The target is a bacterial transcriptional regulator, or possibly one domain of it. Its binding site is formed by helices and their connecting loops, and mixes hydrophobic side chains with polar and charged ones.

Target sequence: MTKDTKEIIIRTLLNIASESQKVTIEEISKRSHITRTTIKNNFKTGVPGIVEYIYLNIVDEVNERLLQYNCEDVTIELLADLLLPVLWQHKEEVHIIFGSQLPFRLIGPISDRTWKWAEKHFNSLIKKHGLANYFTAQELLRYFNAQLITVLTLWLEADIPIAYEKFRPKFIFFMSTSNNELIFKGTK

Starting minibinder, 65 residues: SERERISELWEALREGASSSEIERLFKRLAGDDDDDDDEELARFLSSPAGIFFLQMFLYWAMRLQ

The predicted pose of the binder on its target:
């Protein structure tokens, strides 16, 4: 029952966005015949919460595939082979999320308390490896997420994105090549 | 060893271990003796976003081995 309600709300949001209309709780309520109160009970942060739910479901599918492999065996090539087909299967949703001005983040809102705890513990590992002068855990995570999302957006914001098999070498190249190699050494 | 602790946490994620077990293993890996349970942290570490975060961090940490 709650799952059916969430699915209706999500489908309604995607329909509005696909028509290039502004997505609001009021418009979702009108089209779905679900009250604004019920929508907010299902998604406490409104439209951003609905968008978050969509991409977190996609993230969960990626997690399940990645976890089938040993940690030692994961490479950028394997990440591409698991991540890109999942995004391709959901490309209409992802295109709407990346290509429309809907708010999104791969990692949703995290309370300040939880983030401070996570940063403390991850920073202990960074310090143990002598890297504390270069970055914090938060900086590393934000940098990786920004890089990942930027590369994926280049692909999926296009009206007709190329097939994931053709994008694969571009993905691996951008995720594996430093700006120094890509921009500065390559101009020499 | 750190490599073994990374592998233990990874296997716990794969097997769908409880959020408390994931938190415990993460604290062991980080070298943190804090025994206080944190329900919000445990919930985050078992969420899709938290699991993705842990996977990326564990990949990074394993490469340092």
């Amino acid at each position: 029952m709650t799952k059916d309600t969430k699915e209706i709300i999500i489908r309604t949001l995607l329909n509005i966005a696909s028509e290039s209309q502004k997505v609001t709780i009021e418009e979702i309520s009108k089209r779905s015949h679900i009250t604004r109160t019920t929508i907010k009970n299902n998604f406490k942060t409104g439209v951003p919460g609905i968008v978050e739910y969509i991409y977190l479901n996609i993230v969960d599918e990626v997690n399940e595939r990645l976890l089938q492999y040993n940690c030692e065996d994961v490479t950028i090539e394997l990440l591409a082979d698991l991540l890109l087909p999942v995004l391709w299967q959901h490309k209409e949703e992802v295109h709407i999320i990346f290509g429309s001005q809907l708010p999104f983040r791969l990692i949703g809102p995290i309370s300040d308390r939880t983030w401070k705890w996570a940063e403390k513990h991850f920073n202990s590992l960074i310090k143990k490896h002598g890297l504390a002068n270069y970055f914090t855990a938060q900086e590393l995570l934000r940098y990786f997420n920004a890089q990942l999302i930027t590369v994926l957006t280049l692909w999926l914001e296009a009206d007709i994105p190329i097939a994931y098999e053709k994008f694969r070498p571009k993905f691996i190249f951008f995720m594996s090549t430093s700006n120094n190699e890509l921009i500065f050494k390559g101009t020499k | 060893s750190e490599r073994e602790r990374i592998s233990e946490l990874w296997e716990a994620l794969r097997e769908g271990a409880s959020s408390s077990e994931i938190e415990r293993l993460f604290k062991r890996l980080a070298g943190d003796d804090d025994d206080d349970d944190d329900e919000e942290l445990a919930r985050f570490l078992s969420s899709p976003a938290g699991i993705f975060f842990l996977q990326m961090f564990l990949y990074w940490a394993m490469r340092l081995q």

All structures and binding effects described here are computed, and experiments might show something different.

The starting binder lays its fourth helix against hydrophobic target residues that include Leu106, Phe122, Leu141 and Phe144. Helix 1 reaches target Leu67 and Asn70, while helices 2 and 3 and the acidic loop between them meet the target helix bearing Arg113, Trp117 and His121. Each mutant is made from, and compared with, the current lead, initially this design. Mutated residues always belong to the binder, and their contact partners to the target.

The first mutant has tryptophan in place of Ile51 and isoleucine in place of Phe57, both in helix 4. Ile51 rests against target Asn63, and Phe57 against Phe122 and Leu125. Predicted binding is reduced, and no reliable bound structure emerges. Crowding at position 51 or loss of aromatic packing at 57 could be responsible.

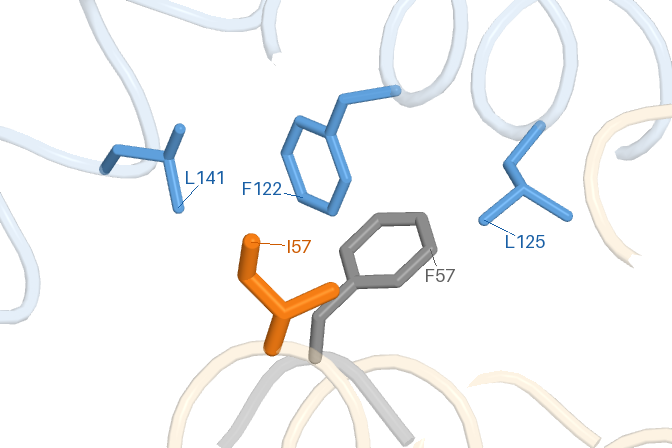
Isoleucine in place of Phe57 near target Phe122, Leu125 and Leu141, with the old side chain gray, the new one orange and target residues blue. In every panel, a dashed line is a polar contact in that particular model; the description keeps to bonds found in a majority of the models.

Next come isoleucine in place of Asp32, a loop residue hydrogen-bonded to target His121, and phenylalanine in place of Leu58, which grazes Cys71 from helix 4. The pair is computed to be unfavorable. The binder's placement is uncertain, but isoleucine cannot make a side-chain hydrogen bond, and the larger ring may fit poorly.

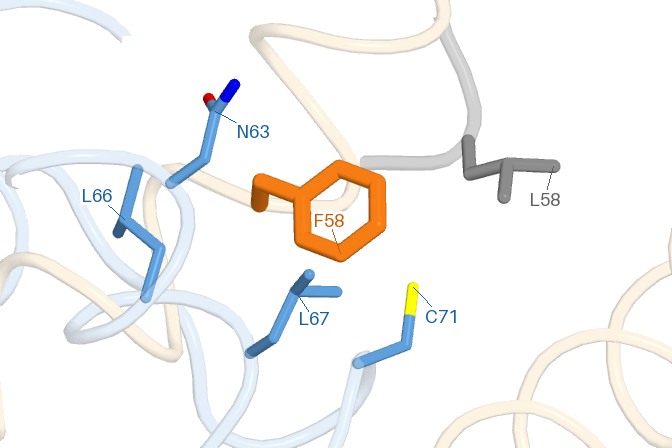
Phenylalanine in place of Leu58, overlaid on the lead's pose beside target Leu66, Leu67 and Cys71.

The third mutant puts valine in place of Phe44, which contacts target Ile110 and Thr114 from helix 3, and again tryptophan in place of Ile51, beside Asn63. It is predicted to be deleterious and gives no dependable complex. Tryptophan at 51 is now suspect, although shrinking residue 44 could also cost packing.

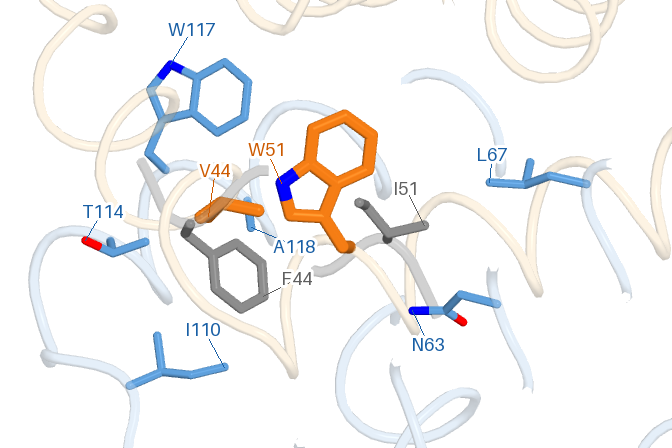
Tryptophan in place of Ile51 and valine in place of Phe44, overlaid on the lead's pose near target Asn63, Ile110 and Thr114.

Glutamine in place of Glu40 is then paired with tyrosine in place of Phe52. Glu40, in helix 3, hydrogen-bonds to target Thr114, while Phe52, in helix 4, sits among Val59, Leu106 and Leu148. Predicted binding is reduced. The new contacts are unresolved, but burying a hydroxyl among aliphatic side chains is plausibly costly.

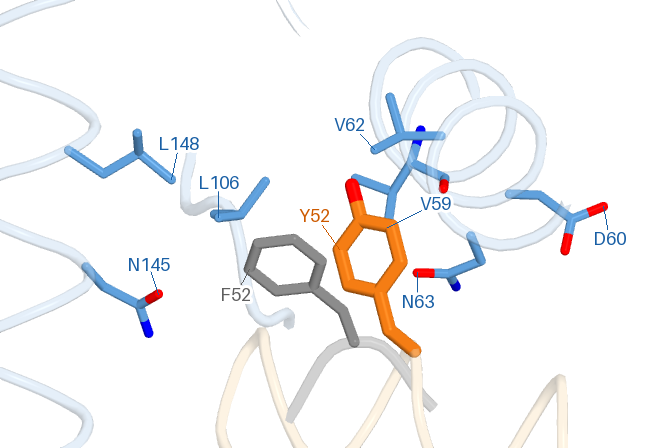
Tyrosine in place of Phe52, superimposed on the lead's pose among target Val59, Leu106 and Leu148.

The fifth mutant carries tyrosine in place of Ala30, which meets target His121 from helix 2, and methionine in place of Leu45, which brushes Trp117 from helix 3. The computed effect is unfavorable, with no well-defined binding mode. Tyrosine may be too large for the space alanine occupies.

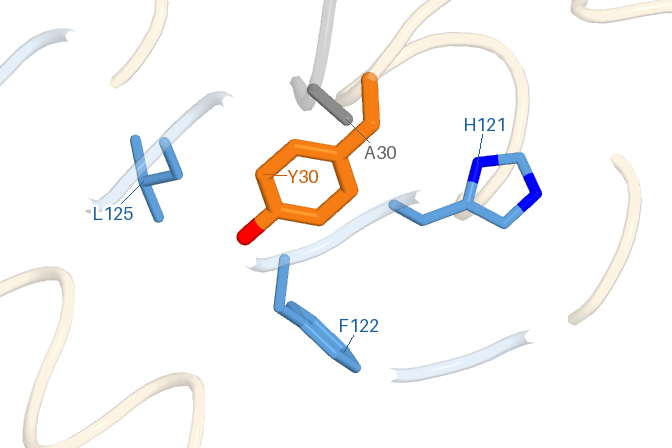
Tyrosine in place of Ala30, with target His121, Phe122 and Leu125.

Another mutant has glutamate in place of Leu29, in helix 2, and lysine in place of Phe57. Both original residues touch target Leu125, and Phe57 also touches Phe122. The mutations are predicted to be deleterious. No trustworthy structure results, but charges shed water reluctantly and probably suit this hydrophobic patch poorly.

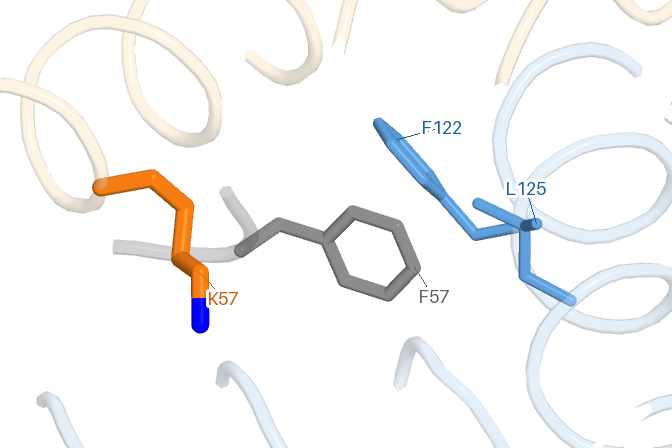
Lysine in place of Phe57, overlaid on the lead's pose beside target Phe122 and Leu125.

The seventh mutant combines glutamine in place of Glu2 with proline in place of Trp60. Glu2, in helix 1, forms a salt bridge with target Lys128 and a hydrogen bond with His129; Trp60, in helix 4, lies against Leu140. Predicted binding is reduced, and the binder cannot be placed reliably. Proline lacks a backbone amide hydrogen and may distort the helix, while glutamine gives up the charge pairing.

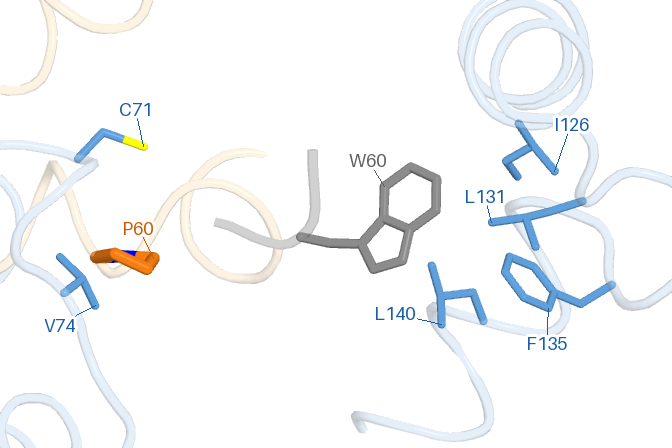
Proline in place of Trp60, superimposed on the lead's pose near target Ile126, Leu131 and Leu140.

The eighth has tyrosine in place of Phe44, next to target Ile110 and Thr114, and methionine in place of Trp60, next to Leu140. Predicted binding is improved, and this mutant becomes the current lead. Tyr44 keeps the ring's packing and adds a hydrogen bond to the backbone of target Ile107. The flexible Met60 reaches Phe122 as well as Leu140. Nearby, binder Phe26 and Phe57 gain contact with target Ala118, and Asp32 loses its hydrogen bond to His121. Either mutation could account for the gain.

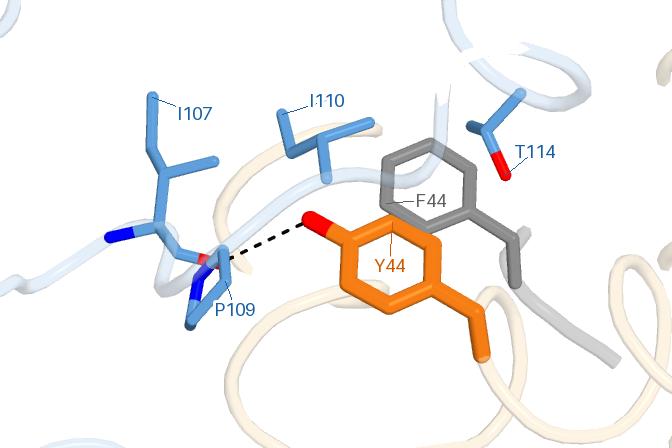
Tyrosine in place of Phe44, with target Ile107, Ile110 and Thr114.

On this background, leucine in place of Ala30 accompanies valine in place of Leu41. Ala30 touches target His121, and Leu41, in helix 3, spans Thr114 and Trp117. The combination is computed to be unfavorable. Leu30 finds no additional partner, Val41 retains only Trp117, and binder Phe26 loses target Ala118, suggesting looser packing along this target helix.

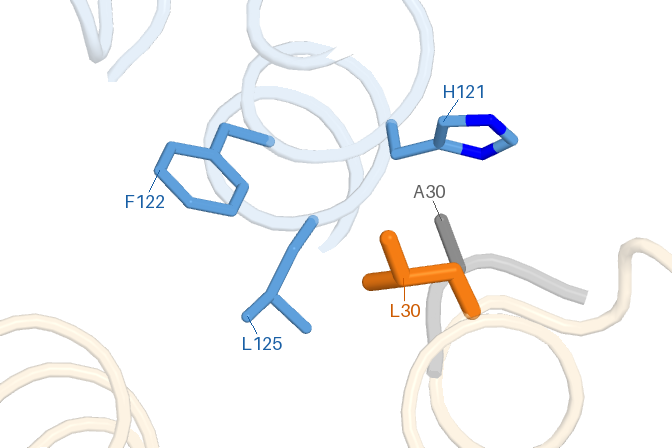
Leucine in place of Ala30, beside target His121, Phe122 and Leu125.

The tenth mutant has valine in place of Lys27, in helix 2, and phenylalanine in place of Asp32. In the current lead both original residues lean on target Trp117, and Asp32 forms a salt bridge with Lys120. Predicted binding is sharply reduced, leaving no credible complex to inspect. Loss of the salt bridge and valine's low helix propensity are possible causes.

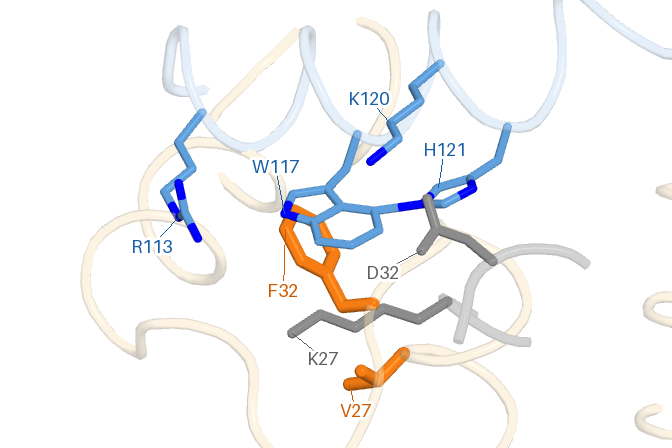
Phenylalanine in place of Asp32 and valine in place of Lys27, overlaid on the lead's pose near target Arg113, Trp117 and Lys120.

Serine in place of Glu11 is next tested with tryptophan in place of Met56. Glu11, in helix 1, only skims target Asn70, whereas Met56, in helix 4, presses on Phe144. The result is predicted to be deleterious. Ser11 makes no lasting contact. Trp56 reaches target Phe122, Leu140, Leu141 and Phe144, but binder Leu13, Phe52 and Phe57 lose contact with Leu67, Leu148 and Ala118, respectively. The bulky indole may gain its contacts at the expense of the wider fit.

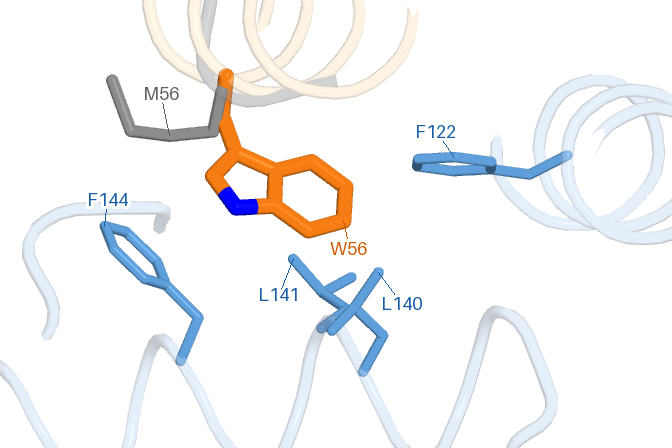
Tryptophan in place of Met56, among target Phe122, Leu140, Leu141 and Phe144.

The twelfth mutant has aspartate in place of Glu2, which pairs with target Lys128, and lysine in place of Arg63, a helix 4 residue with no steady partner. These mutations are computed to be favorable, and both join the current lead. Asp2 now lies against target His121, and Lys63 hydrogen-bonds to the backbone of Val74. Since both charges are conserved, side-chain length and shape probably explain the difference.

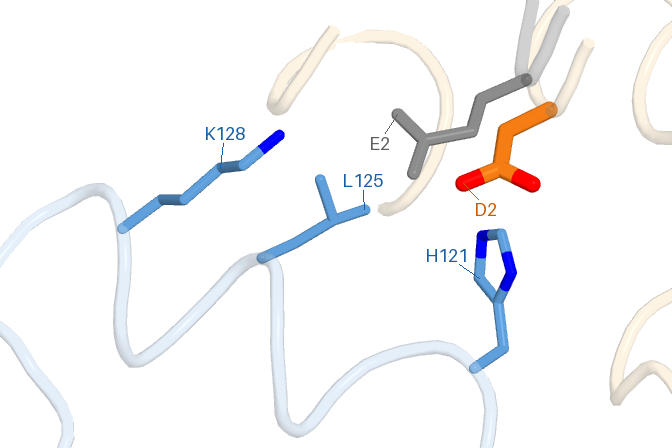
Aspartate in place of Glu2, with target His121, Leu125 and Lys128.

The next mutant puts lysine in place of Asp32, the partner of target Trp117 and Lys120, and phenylalanine in place of Tyr44, which bonds to the Ile107 backbone. It is predicted to be strongly deleterious. Lys32 has no stable contact, and Phe44 keeps its packing on Ile110 and Thr114 but lacks the hydrogen bond. Both polar losses may matter, and target Lys120 may repel the new positive charge.

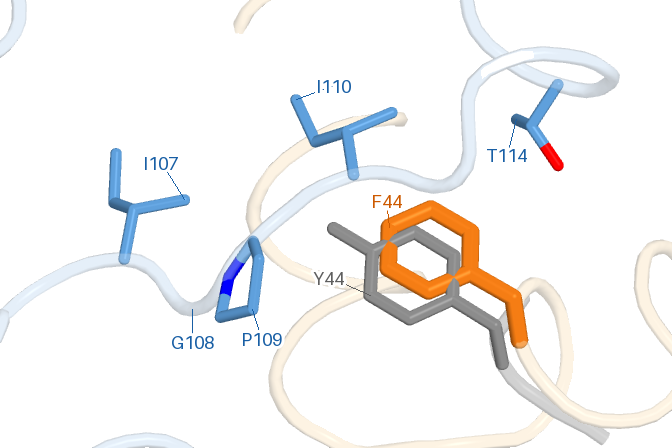
Phenylalanine in place of Tyr44, beside target Ile107, Ile110 and Thr114.

Leucine in place of Arg14 comes with methionine in place of Asp34. From helix 1, Arg14 lies on target Leu67 and hydrogen-bonds to its backbone and to Asn70; the loop residue Asp34 has no consistent partner. Predicted binding is greatly reduced. The bound arrangement is uncertain, but leucine's inability to replace arginine's hydrogen bonds is a likely contributor.

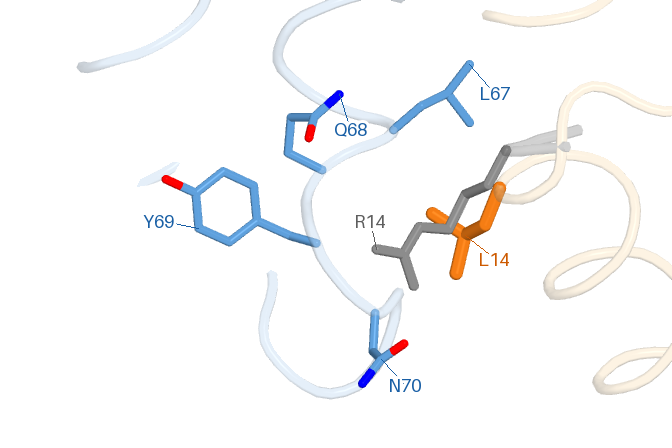
Leucine in place of Arg14, near target Leu67, Gln68, Tyr69 and Asn70.

The fifteenth mutant has methionine in place of both Ala61 and Leu64, near the end of helix 4. Ala61 touches target Phe122, and Leu64 touches Leu125 and His129. The pair is predicted to be strongly beneficial and is carried forward. Met61 spans target His121, Phe122 and Leu125. Met64 contacts Phe122, Leu125, Ile126 and His129, with a backbone hydrogen bond to the last. Elsewhere, binder Asp2 gains a hydrogen bond to His121, Phe52 gains a backbone hydrogen bond to Asn63, and Ala49 meets Ile107. The long, flexible side chains probably cover surface that the shorter ones leave open.

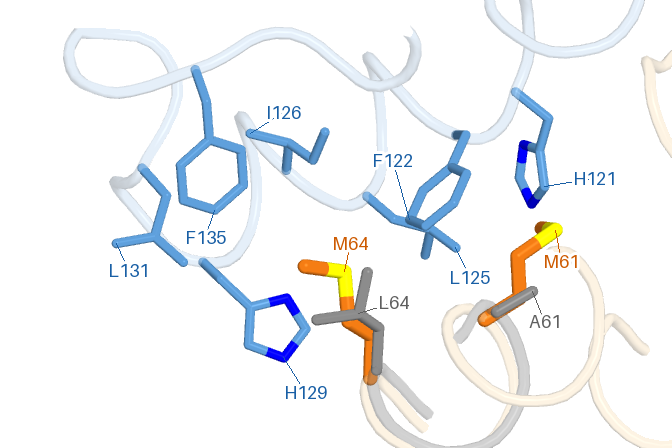
Methionine in place of Ala61 and Leu64, with target His121, Phe122, Leu125, Ile126 and His129.

Histidine in place of Leu29 is then combined with tyrosine in place of Met60. Leu29 now only grazes target His121, while Met60 nestles among Phe122, Leu140, Leu141 and Phe144. The computed effect is highly unfavorable. His29 has no persistent contact, Tyr60 keeps only Leu141, and binder Asp2 leaves His121. A rigid, hydroxyl-bearing ring seems to fit this hydrophobic cluster less well than methionine.

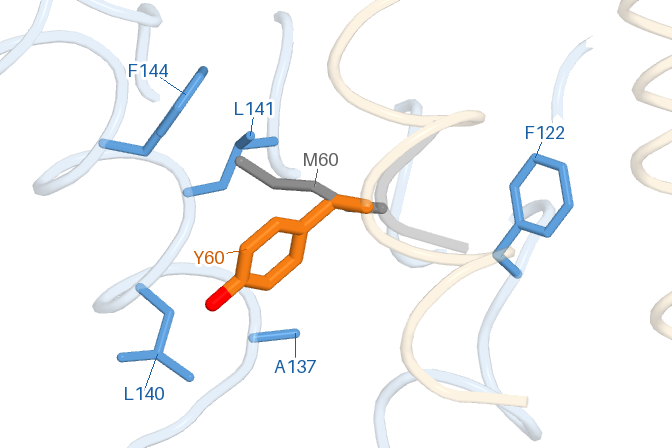
Tyrosine in place of Met60, among target Phe122, Leu140, Leu141 and Phe144.

The seventeenth mutant has phenylalanine in place of Leu41, which contacts target Thr114 and Trp117, and isoleucine in place of Met56, which contacts Leu79 and Phe144. Predicted binding is markedly reduced. Phe41 adds Ala118 and Phe122, yet binder Phe26 loses Trp117, Ile56 loses Leu79, and Asp2 shifts from His121 to Lys128 and His129. The ring may displace its neighbors, and branched isoleucine may lack methionine's reach.

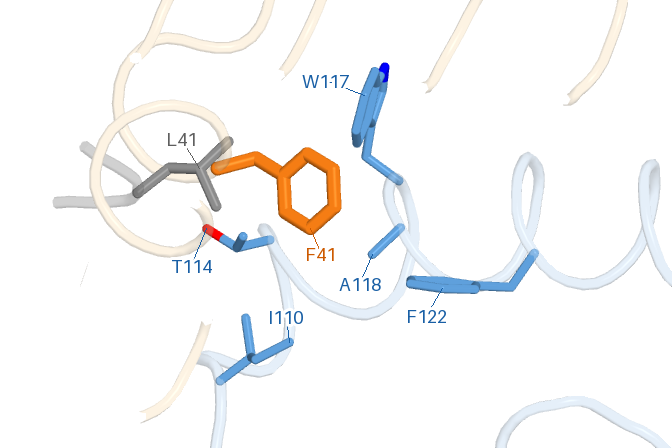
Phenylalanine in place of Leu41, with target Thr114, Trp117, Ala118 and Phe122.

The best design overall is the fifteenth mutant, which differs from the start by Asp2, Tyr44, Met60, Met61, Lys63 and Met64. Its interface is modelled with confidence, and its predicted binding is greatly improved over the starting design.

Final sequence: SDRERISELWEALREGASSSEIERLFKRLAGDDDDDDDEELARYLSSPAGIFFLQMFLYMMMKMQ

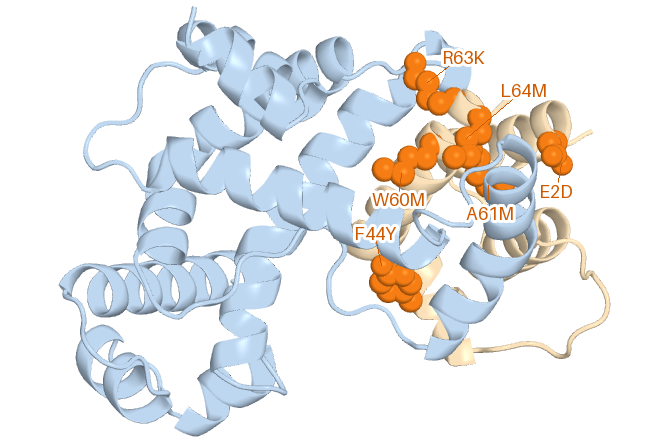
The final complex, with the target pale blue, the binder pale orange and the side chains that differ from the start as orange spheres.

For this target, the predictions favor a hydrophobic face on binder helix 4, with phenylalanines at 52, 53 and 57 and flexible methionines at 56, 60, 61 and 64. Together these cover the target from Leu106 and Ile107 across Leu141 and Phe144 to Phe122 and Leu125. Beside them, a small Ala30 and a medium-sized Leu41 sit against target Trp117. The favored polar residues have specific target partners: Arg14 bonds to Asn70 and the Leu67 backbone, Tyr44 to the Ile107 backbone, Lys63 to the Val74 backbone and Asp2 to His121, while the acidic loop containing Asp32 complements Lys120 and Arg113.

The predictions disfavor charge or hydroxyl groups within the hydrophobic face, proline in helix 4, large rings at 30, 41, 51 or 56, and removal of Arg14 or Asp32. Because every mutant carries two mutations, each of these single-position preferences remains an inference.